Engineer: The target is a DUF1905 domain-containing protein from the Patescibacteria group: MFIRSRSKIWLYSGDKAAWHFLTLSNVAAEKLKAAFKQPRRGWGSIPVIVQIGKSQWKTSVFPESKLGIFILPIKAKVRKVENIKHGRTVSFTIEVDRWK

The starting antibody Fv is: VH: EVQLVESGGGLVQPGGSLRLSCAASGYTFSLVLMNWVRQAPGKGLEWVGDILTEFGVINYNQNFKDRFTISRDKSKNTAYLQMNSLRAEDTAVYYCARAELDDDDDLSLAYWGQGTLVTVSS VL: DIQMTQSPSSLSASVGDRVTITCRASESIFNLDDNDVNWFQQKPGKAPKLLIYSASSLQSGVPSRFSGSGSGTDFTLTISSLQPEDFATYYCHQHDHSSSAFGQGTKVEIK

Co-folded model of the target and the binder:
Amino acid sequence: MFIRSRSKIWLYSGDKAAWHFLTLSNVAAEKLKAAFKQPRRGWGSIPVIVQIGKSQWKTSVFPESKLGIFILPIKAKVRKVENIKHGRTVSFTIEVDRWK
Amino acid sequence: EVQLVESGGGLVQPGGSLRLSCAASGYTFSLVLMNWVRQAPGKGLEWVGDILTEFGVINYNQNFKDRFTISRDKSKNTAYLQMNSLRAEDTAVYYCARAELDDDDDLSLAYWGQGTLVTVSS
Amino acid sequence: DIQMTQSPSSLSASVGDRVTITCRASESIFNLDDNDVNWFQQKPGKAPKLLIYSASSLQSGVPSRFSGSGSGTDFTLTISSLQPEDFATYYCHQHDHSSSAFGQGTKVEIK
């Protein structure tokens, strides 16, 4: 099952480089939670397969509990191939890679 | 320079509890994955769990059956391992190890503390 | 979760020997040309030391006689010419952003 979402790309500054993140829409987050039954110890990171354009790769969705949102990083290799930059809005799909 | 110092180890009776700390210095504002790894005497390395320090996202080795809890305090640059219902087989040196979360490079464990010994014995 | 099976569990070798240690993952860990497999060296009473990351990348300050190779499920650490300081225990390790596992270790001893 594929969950679709859209997000404006945003930055988080790290020691080495800025990280590029996407935020799941509320609808996508609810679909993810329904497909991936909540573990006894909370969500942890959720392993997913992400697709943007022609690129598909494995990563994790991280719950950001203060804001009640789910975020995922975009690999630099994907950003280069898909010509993705900060401030752009991208459409993406996710599928849970593996149950924890 | 990144430095990791574990503390809180010692002798504890079976069924007891102990809280380990991993204090980090030289590293305050980056995304890191702080790991707890243990090694029983004469045995191999066993991953206990990790925490993504910026967001507090925690993953556990399922073999510990919820007896261990990982947490952190960003203001103190410190990660914690709370161990409850301790058993003799939990006797080990406990290390913390740090990886930067960087999808462009690796999630290597390049930085390790010196370890703190936990002995569970009557 | 992904399991790492390391072999051999121990070996005896002489200074100057070529040493090969293997590690097999229970499922493929390949991700966009990356393999998130690390190799560590550990001496008694010391914390592990990172040698190889991303399957084949040499960590800074590690001698070039150490090399890593492999992709997917099968990974190898090679020491091209064993030195006296290389007698230690070696571990493979993988991570996938949600879990991590070590191989059981390979003790390299003096023959």

Where does it sit?

Analyst: The heavy chain, HC, covers the target's Tyr12, Trp19, Phe21 and Phe62 and reaches Arg41 and Ser45. The light chain, LC, meets Trp57, Lys75 and Lys77. Numbering is sequential along each chain, and residues without HC or LC are the target's. All structures and binding effects here are computed, not measured.

Engineer: The first round puts isoleucine in place of HC Phe55, tyrosine in place of HC Asn59 and tryptophan in place of LC Glu27. The originals respectively pack against Glu64 and Ile71, hydrogen-bond to Ser45 and pair with Arg98. Should binding be worse?

Analyst: Yes, far worse by prediction. No reliable pose emerges, so the cause is unclear.

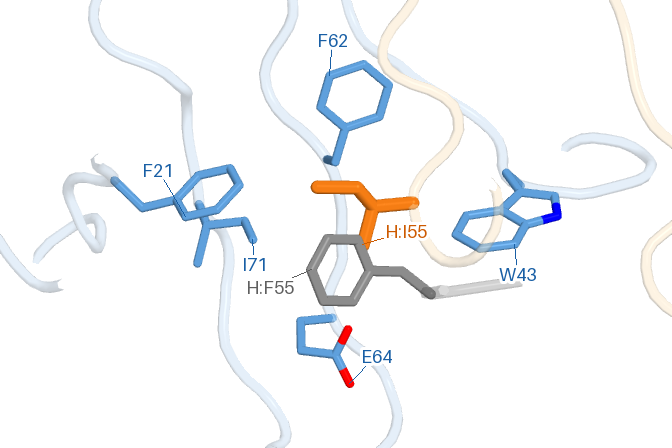
Isoleucine in place of HC Phe55 near Glu64 and Ile71, with old side chains gray, new ones orange and target residues blue. Dashes in these pictures mark polar contacts in a single prediction; the text follows the consensus of the predictions, so the two can differ.

Engineer: Next come tyrosines in place of HC Glu54 and HC Asn59, which hydrogen-bond to Tyr12 and Ser45, and valine in place of HC Asp102, which grazes Trp19. What is the effect?

Analyst: Very unfavourable in the prediction, again without a dependable pose. Tyrosine may be too bulky beside Ser45, but it never changes alone.

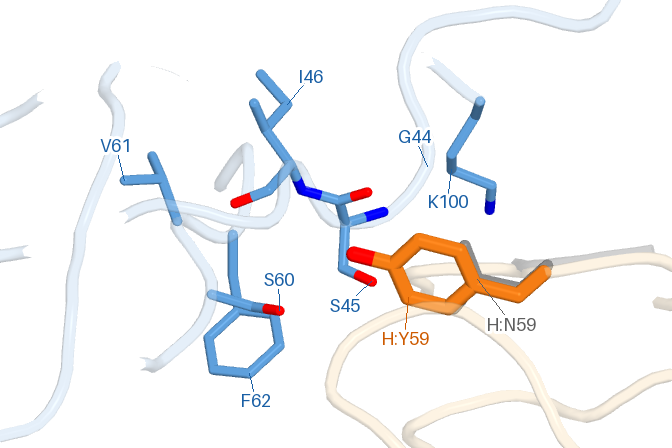
Tyrosine in place of HC Asn59, laid onto the earlier pose near Ser45.

Engineer: Take tryptophan in place of HC Asp102 and glutamines in place of LC Leu32 and LC Ser98. The leucine packs against Trp57 and bonds to Lys77 through its backbone; the others touch lightly. Does binding stay intact?

Analyst: No, predicted binding weakens. The tryptophan packs against Trp19 and Phe62, and LC Gln98 bonds to Ser45, but LC Gln32 only skims Trp57. Lost nonpolar packing there may outweigh the gains.

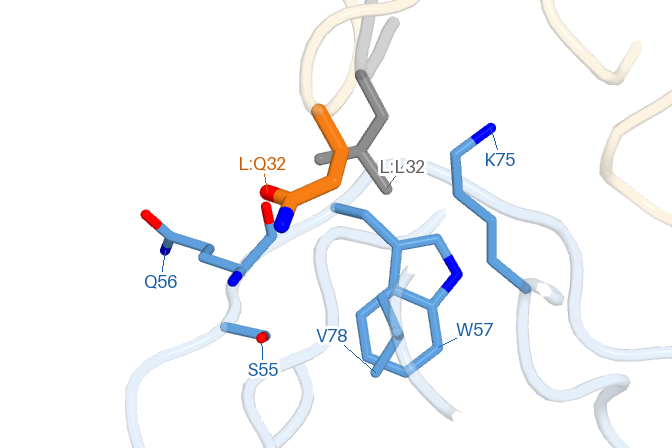
Glutamine in place of LC Leu32 near Trp57 and Val78.

Engineer: Would tyrosine in place of HC Ser30, which brushes Gly14 and Asp15, with aspartate in place of LC Glu27, Arg98's partner, bind worse?

Analyst: No, it should bind about the same. The tyrosine packs along Tyr12, Gly14 and Asp15 and bonds to Asp15, while the shorter acid loses Arg98. These may cancel.

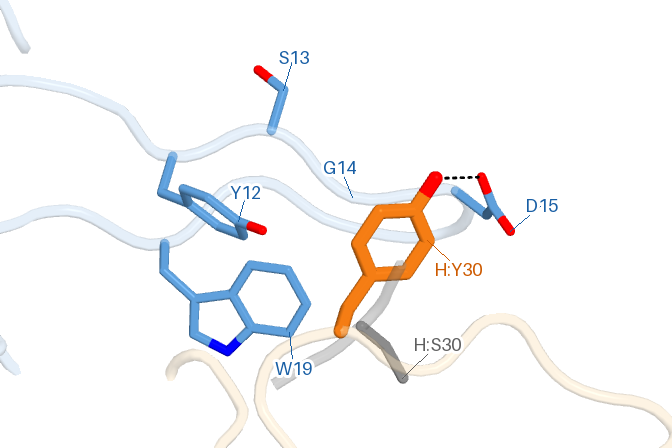
Tyrosine in place of HC Ser30 near Tyr12, Gly14 and Asp15.

Engineer: Characterise glutamate in place of HC Asn59 with glycine in place of LC Leu32, the residues against Ser45 and Trp57.

Analyst: Predicted binding suffers badly, and the pose is uncertain. Glycine has no side chain to pack, and glutamate lacks asparagine's amide donor; either could matter.

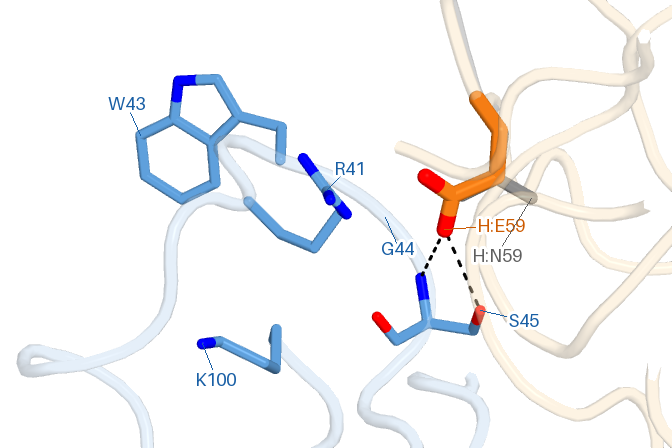
Glutamate in place of HC Asn59 near Arg41 and Ser45.

Engineer: Does binding survive tyrosine in place of HC Phe29, which skims Tyr12 through Asp15, and phenylalanine in place of LC Leu32, against Trp57?

Analyst: Yes, and it is predicted to improve, making this the running best. The tyrosine packs against Gly14 and Asp15. The phenylalanine spans Ser55, Trp57, Lys75, Lys77 and Val78, plausibly filling that largely nonpolar patch better. The credit cannot be divided.

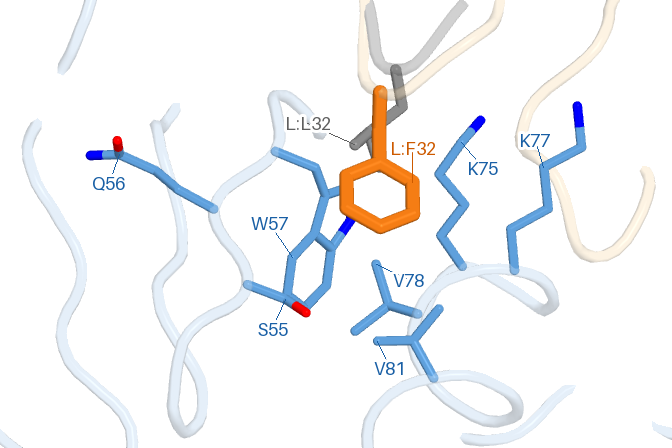
Phenylalanine in place of LC Leu32 near Trp57, Lys77 and Val78.

Engineer: Building on that, consider tryptophan in place of HC Tyr27, phenylalanine in place of HC Leu52 and leucine in place of HC Ile58. They currently touch Asp15, Phe62 and, faintly, Gly44 and Ser45. Is this worse?

Analyst: Yes, it is predicted worse than the running best. The latter two keep their contacts, but the tryptophan leaves Asp15 and HC Leu31 loses Phe21, suggesting the first HC loop fits less well.

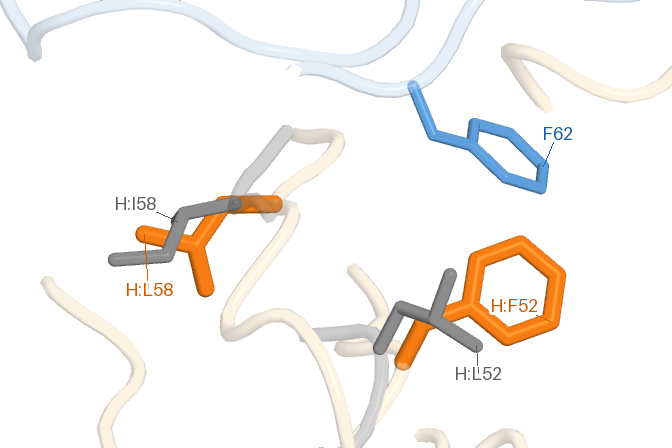
Leucine in place of HC Ile58 and phenylalanine in place of HC Leu52, with Phe62.

Engineer: How about tyrosine in place of HC Val32, phenylalanine in place of HC Leu33 and glutamine in place of HC Leu101? Only the last has steady contacts, a backbone bond to Trp19 and packing against Phe62.

Analyst: Favourable: predicted binding improves, and this becomes the running best. HC Phe33 takes over packing against Phe62, the glutamine grazes Ala17, and the tyrosine has no steady contact. HC Thr28 and HC Asp102 gain hydrogen bonds to Asp15, and HC Leu31 to Trp19, so the loops may settle better together.

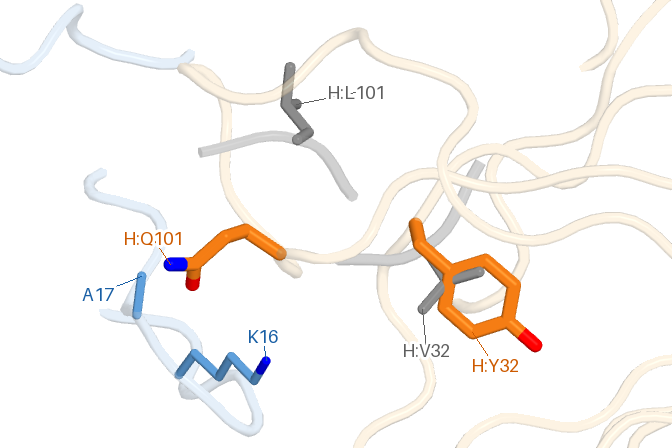
Glutamine in place of HC Leu101 and tyrosine in place of HC Val32 near Lys16 and Ala17, with the old binder laid onto the new pose.

Engineer: From there, take leucine in place of HC Thr28, lysine in place of HC Asn59 and tryptophan in place of LC Phe32. The originals bond to Asp15, bond to Ser45 and cover the Trp57 patch. Does binding hold?

Analyst: No, it is predicted to fall sharply. The leucine loses Asp15, the lysine hardly reaches Ser45, and the tryptophan gives up Ser55 and Lys75. Salt bridges to Arg41 and Lys16 also go, suggesting a broad disturbance.

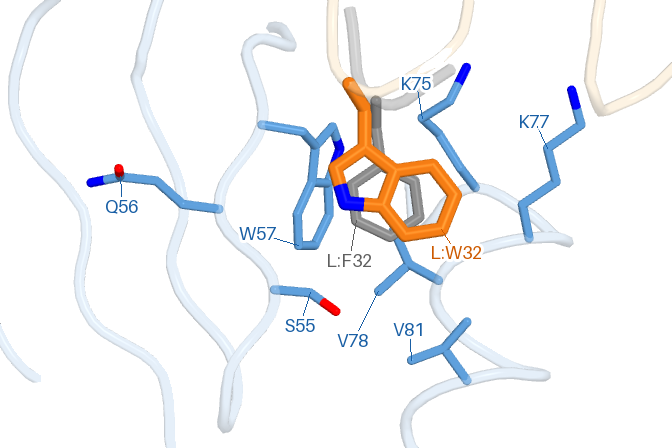
Tryptophan in place of LC Phe32 near Trp57, Val78 and Val81.

Engineer: HC Tyr29 lies against Ser13 and Gly14, its backbone bonded to Asp15, and LC Ser28 grazes Lys58. Should phenylalanine in place of the first and tyrosine in place of the second bind worse?

Analyst: Yes, much worse, by prediction. Neither holds a steady contact, and HC Leu31 loses Trp19 and Phe21. That lost packing may be the cost.

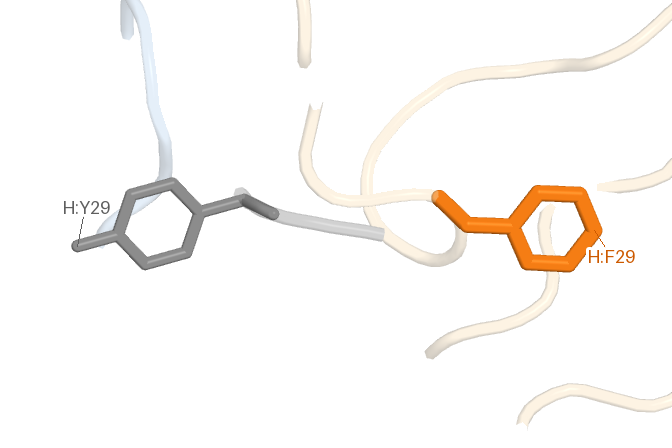
Phenylalanine in place of HC Tyr29, with the old binder laid onto the new pose and no target residue close enough to draw.

Engineer: Characterise threonine in place of HC Tyr29, tyrosine in place of HC Phe33 and tryptophan in place of HC Asp104. The latter two originals pack against Phe62, and against Trp19 and Pro73.

Analyst: Unfavourable in the prediction. The threonine keeps Gly14 and Asp15, and the tryptophan adds Thr59 and Lys75. But the tyrosine only brushes Phe62, and HC Leu31 loses Phe21. A hydroxyl may suit that aromatic surface poorly.

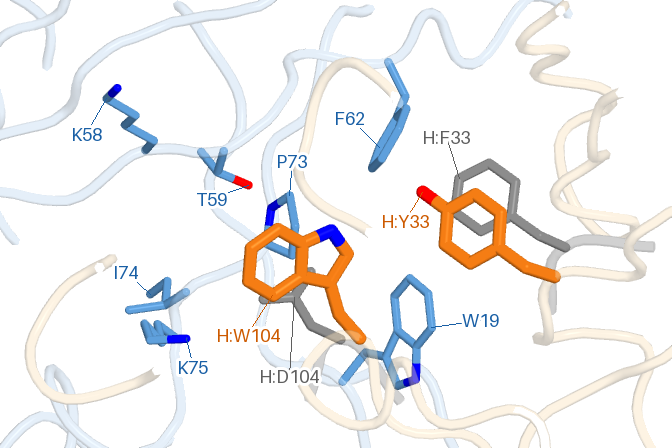
Tryptophan in place of HC Asp104 and tyrosine in place of HC Phe33 near Trp19, Phe62 and Pro73.

Engineer: Now isoleucines in place of HC Thr28 and HC Leu31, and asparagine in place of HC Glu54. The originals meet Asp15, the Tyr12, Trp19 and Phe21 cluster, and Tyr12 respectively. Is binding preserved?

Analyst: No, it is expected to weaken. HC Ile31 keeps the packing and the asparagine still bonds to Tyr12, but both isoleucines lose backbone hydrogen bonds. Their branching near the backbone may reshape the loop.

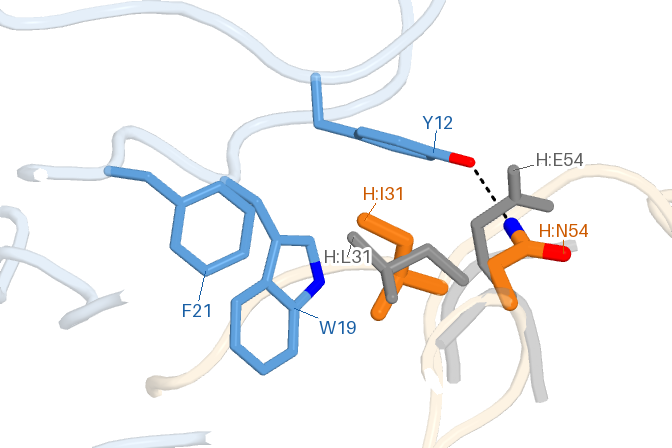
Isoleucine in place of HC Leu31 and asparagine in place of HC Glu54 near Tyr12, Trp19 and Phe21.

Engineer: Would phenylalanine in place of HC Tyr29, tyrosine in place of HC Leu31 and leucine in place of HC Asn59 be worse? Those positions meet Ser13 through Asp15, the aromatic cluster and Ser45.

Analyst: Yes, predicted binding is far weaker. The phenylalanine disengages, the tyrosine trades Trp19 and Phe21 for Ser13 through Asp15, and leucine's side chain cannot hydrogen-bond to Ser45. Salt bridges to Lys16, Arg40 and Arg41 vanish too, so the damage probably has several sources.

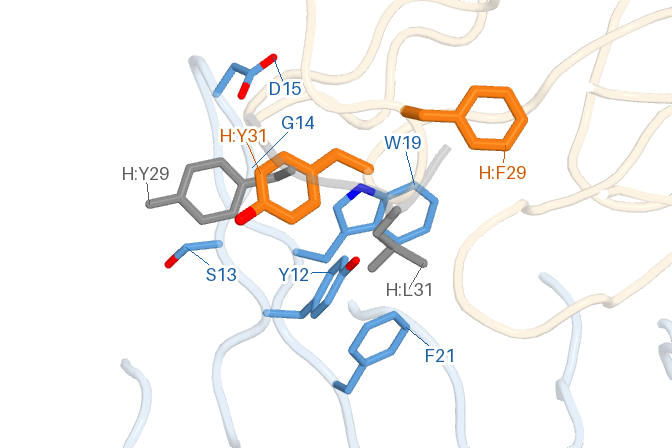
Tyrosine in place of HC Leu31 and phenylalanine in place of HC Tyr29 near Tyr12, Asp15 and Trp19.

Engineer: What is the effect of aspartate in place of HC Glu100, paired with Lys16, and glutamine in place of HC Asp103, against Ala17?

Analyst: Neutral: predicted binding is about unaltered. The salt bridge survives, so charge may matter more than length there. The glutamine skims Ala17 through Trp19.

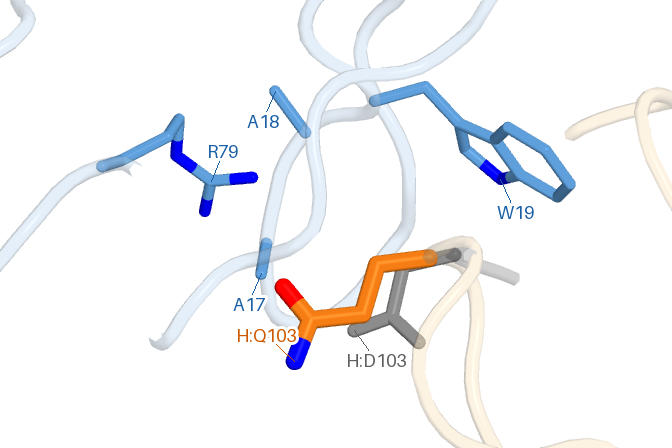
Glutamine in place of HC Asp103 near Ala17, Ala18 and Trp19.

Engineer: Does binding stay intact with phenylalanine in place of HC Tyr29 and leucine in place of LC Phe32, the residues against Gly14 and the Trp57 patch?

Analyst: No, restoring these starting residues impairs predicted binding. The phenylalanine has no steady contact, and the leucine packs against only Trp57 and Lys75. Reduced coverage is a likely cause.

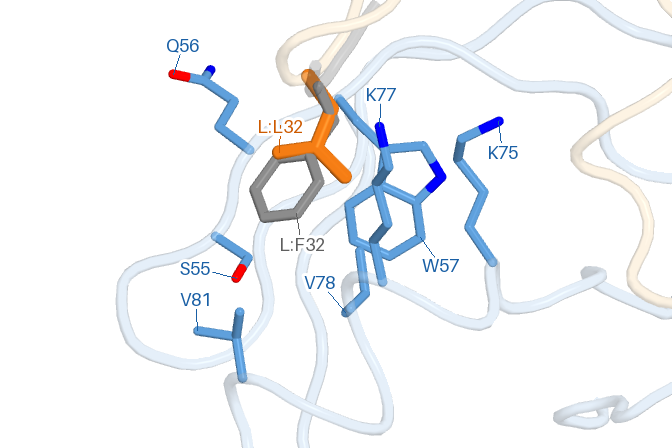
Leucine in place of LC Phe32 near Trp57, Lys75 and Val78.

Engineer: Consider arginine in place of HC Glu54, asparagine in place of HC Phe55 and glycine in place of HC Asp103. The originals touch Tyr12; Phe21, Glu64 and Ile71; and Ala17. Should this bind worse?

Analyst: Yes, far worse in the prediction. The arginine still bonds to Tyr12, and the glycine makes only slight contact. The asparagine bonds to Pro63 and Glu64, which may not repay the lost ring packing. Salt bridges to Lys16 and Arg41 also break.

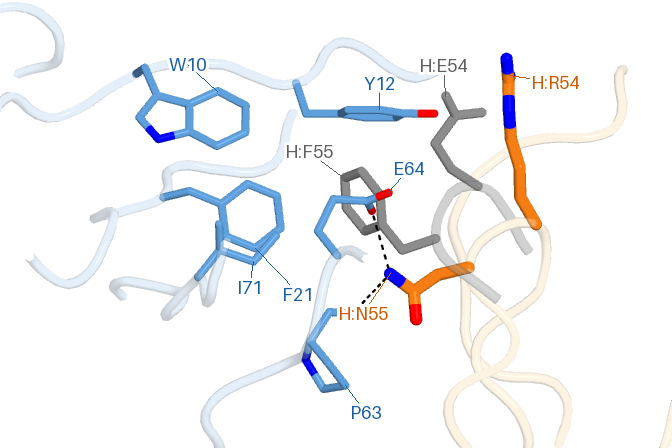
Asparagine in place of HC Phe55 and arginine in place of HC Glu54 near Tyr12, Phe21 and Glu64.

Engineer: Characterise proline in place of HC Tyr29 and threonine in place of HC Asp102. Both originals bond to Asp15, and the aspartate also to Trp19.

Analyst: Predicted binding is essentially unchanged, although the proline has no steady contact and the threonine just grazes Ala17. Removing an acid beside Asp15 may offset the losses. Either way, HC Tyr29's contacts look dispensable here.

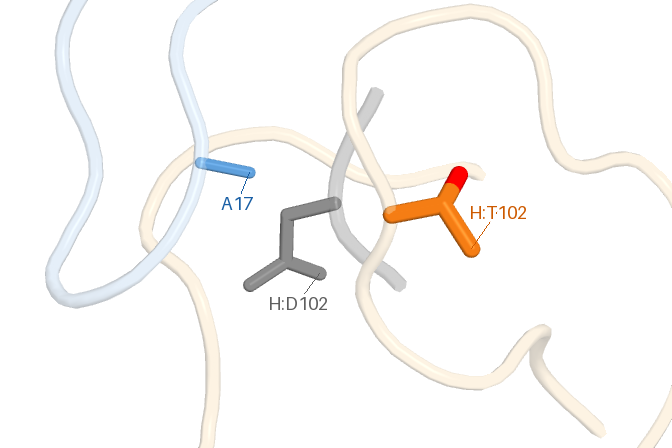
Threonine in place of HC Asp102 near Ala17, with the old binder laid onto the new pose.

Engineer: Which design is best overall?

Analyst: The one from round eight, predicted to bind far better than the start, with a confidently modelled interface. It carries HC Tyr29, HC Tyr32, HC Phe33, HC Gln101 and LC Phe32: VH: EVQLVESGGGLVQPGGSLRLSCAASGYTYSLYFMNWVRQAPGKGLEWVGDILTEFGVINYNQNFKDRFTISRDKSKNTAYLQMNSLRAEDTAVYYCARAEQDDDDDLSLAYWGQGTLVTVSS VL: DIQMTQSPSSLSASVGDRVTITCRASESIFNFDDNDVNWFQQKPGKAPKLLIYSASSLQSGVPSRFSGSGSGTDFTLTISSLQPEDFATYYCHQHDHSSSAFGQGTKVEIK

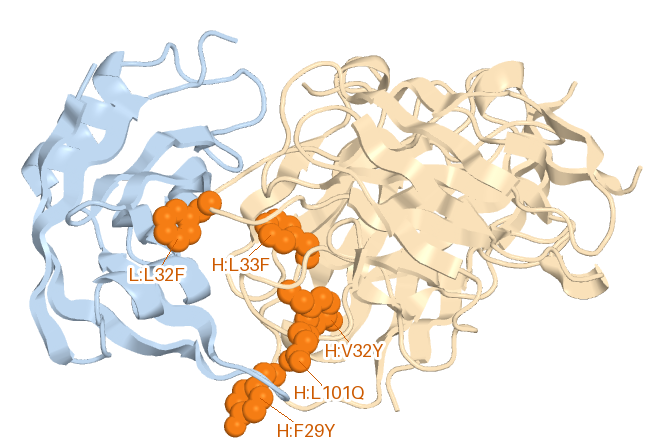
The final complex, target pale blue and binder pale orange, with side chains that differ from the start as orange spheres.

Engineer: What does this target want?

Analyst: The predictions favor nonpolar packing framed by polar contacts: leucine at HC 31 against Tyr12, Trp19 and Phe21, and phenylalanines at HC 33 against Phe62, HC 55 against Phe21 and Ile71, and LC 32 against Trp57 and Val78. They favor asparagine at HC 59 for Ser45, and retain acids at HC 66, HC 100, LC 33 and LC 34 facing Arg40, Arg41, Lys16, Lys75 and Lys77.

Avoid replacing HC Asn59, since every variant that does so is predicted far worse. Be wary of polar or smaller residues at those phenylalanines, and of dislodging HC Leu31. Because changes always come in groups, each single-position preference remains an inference.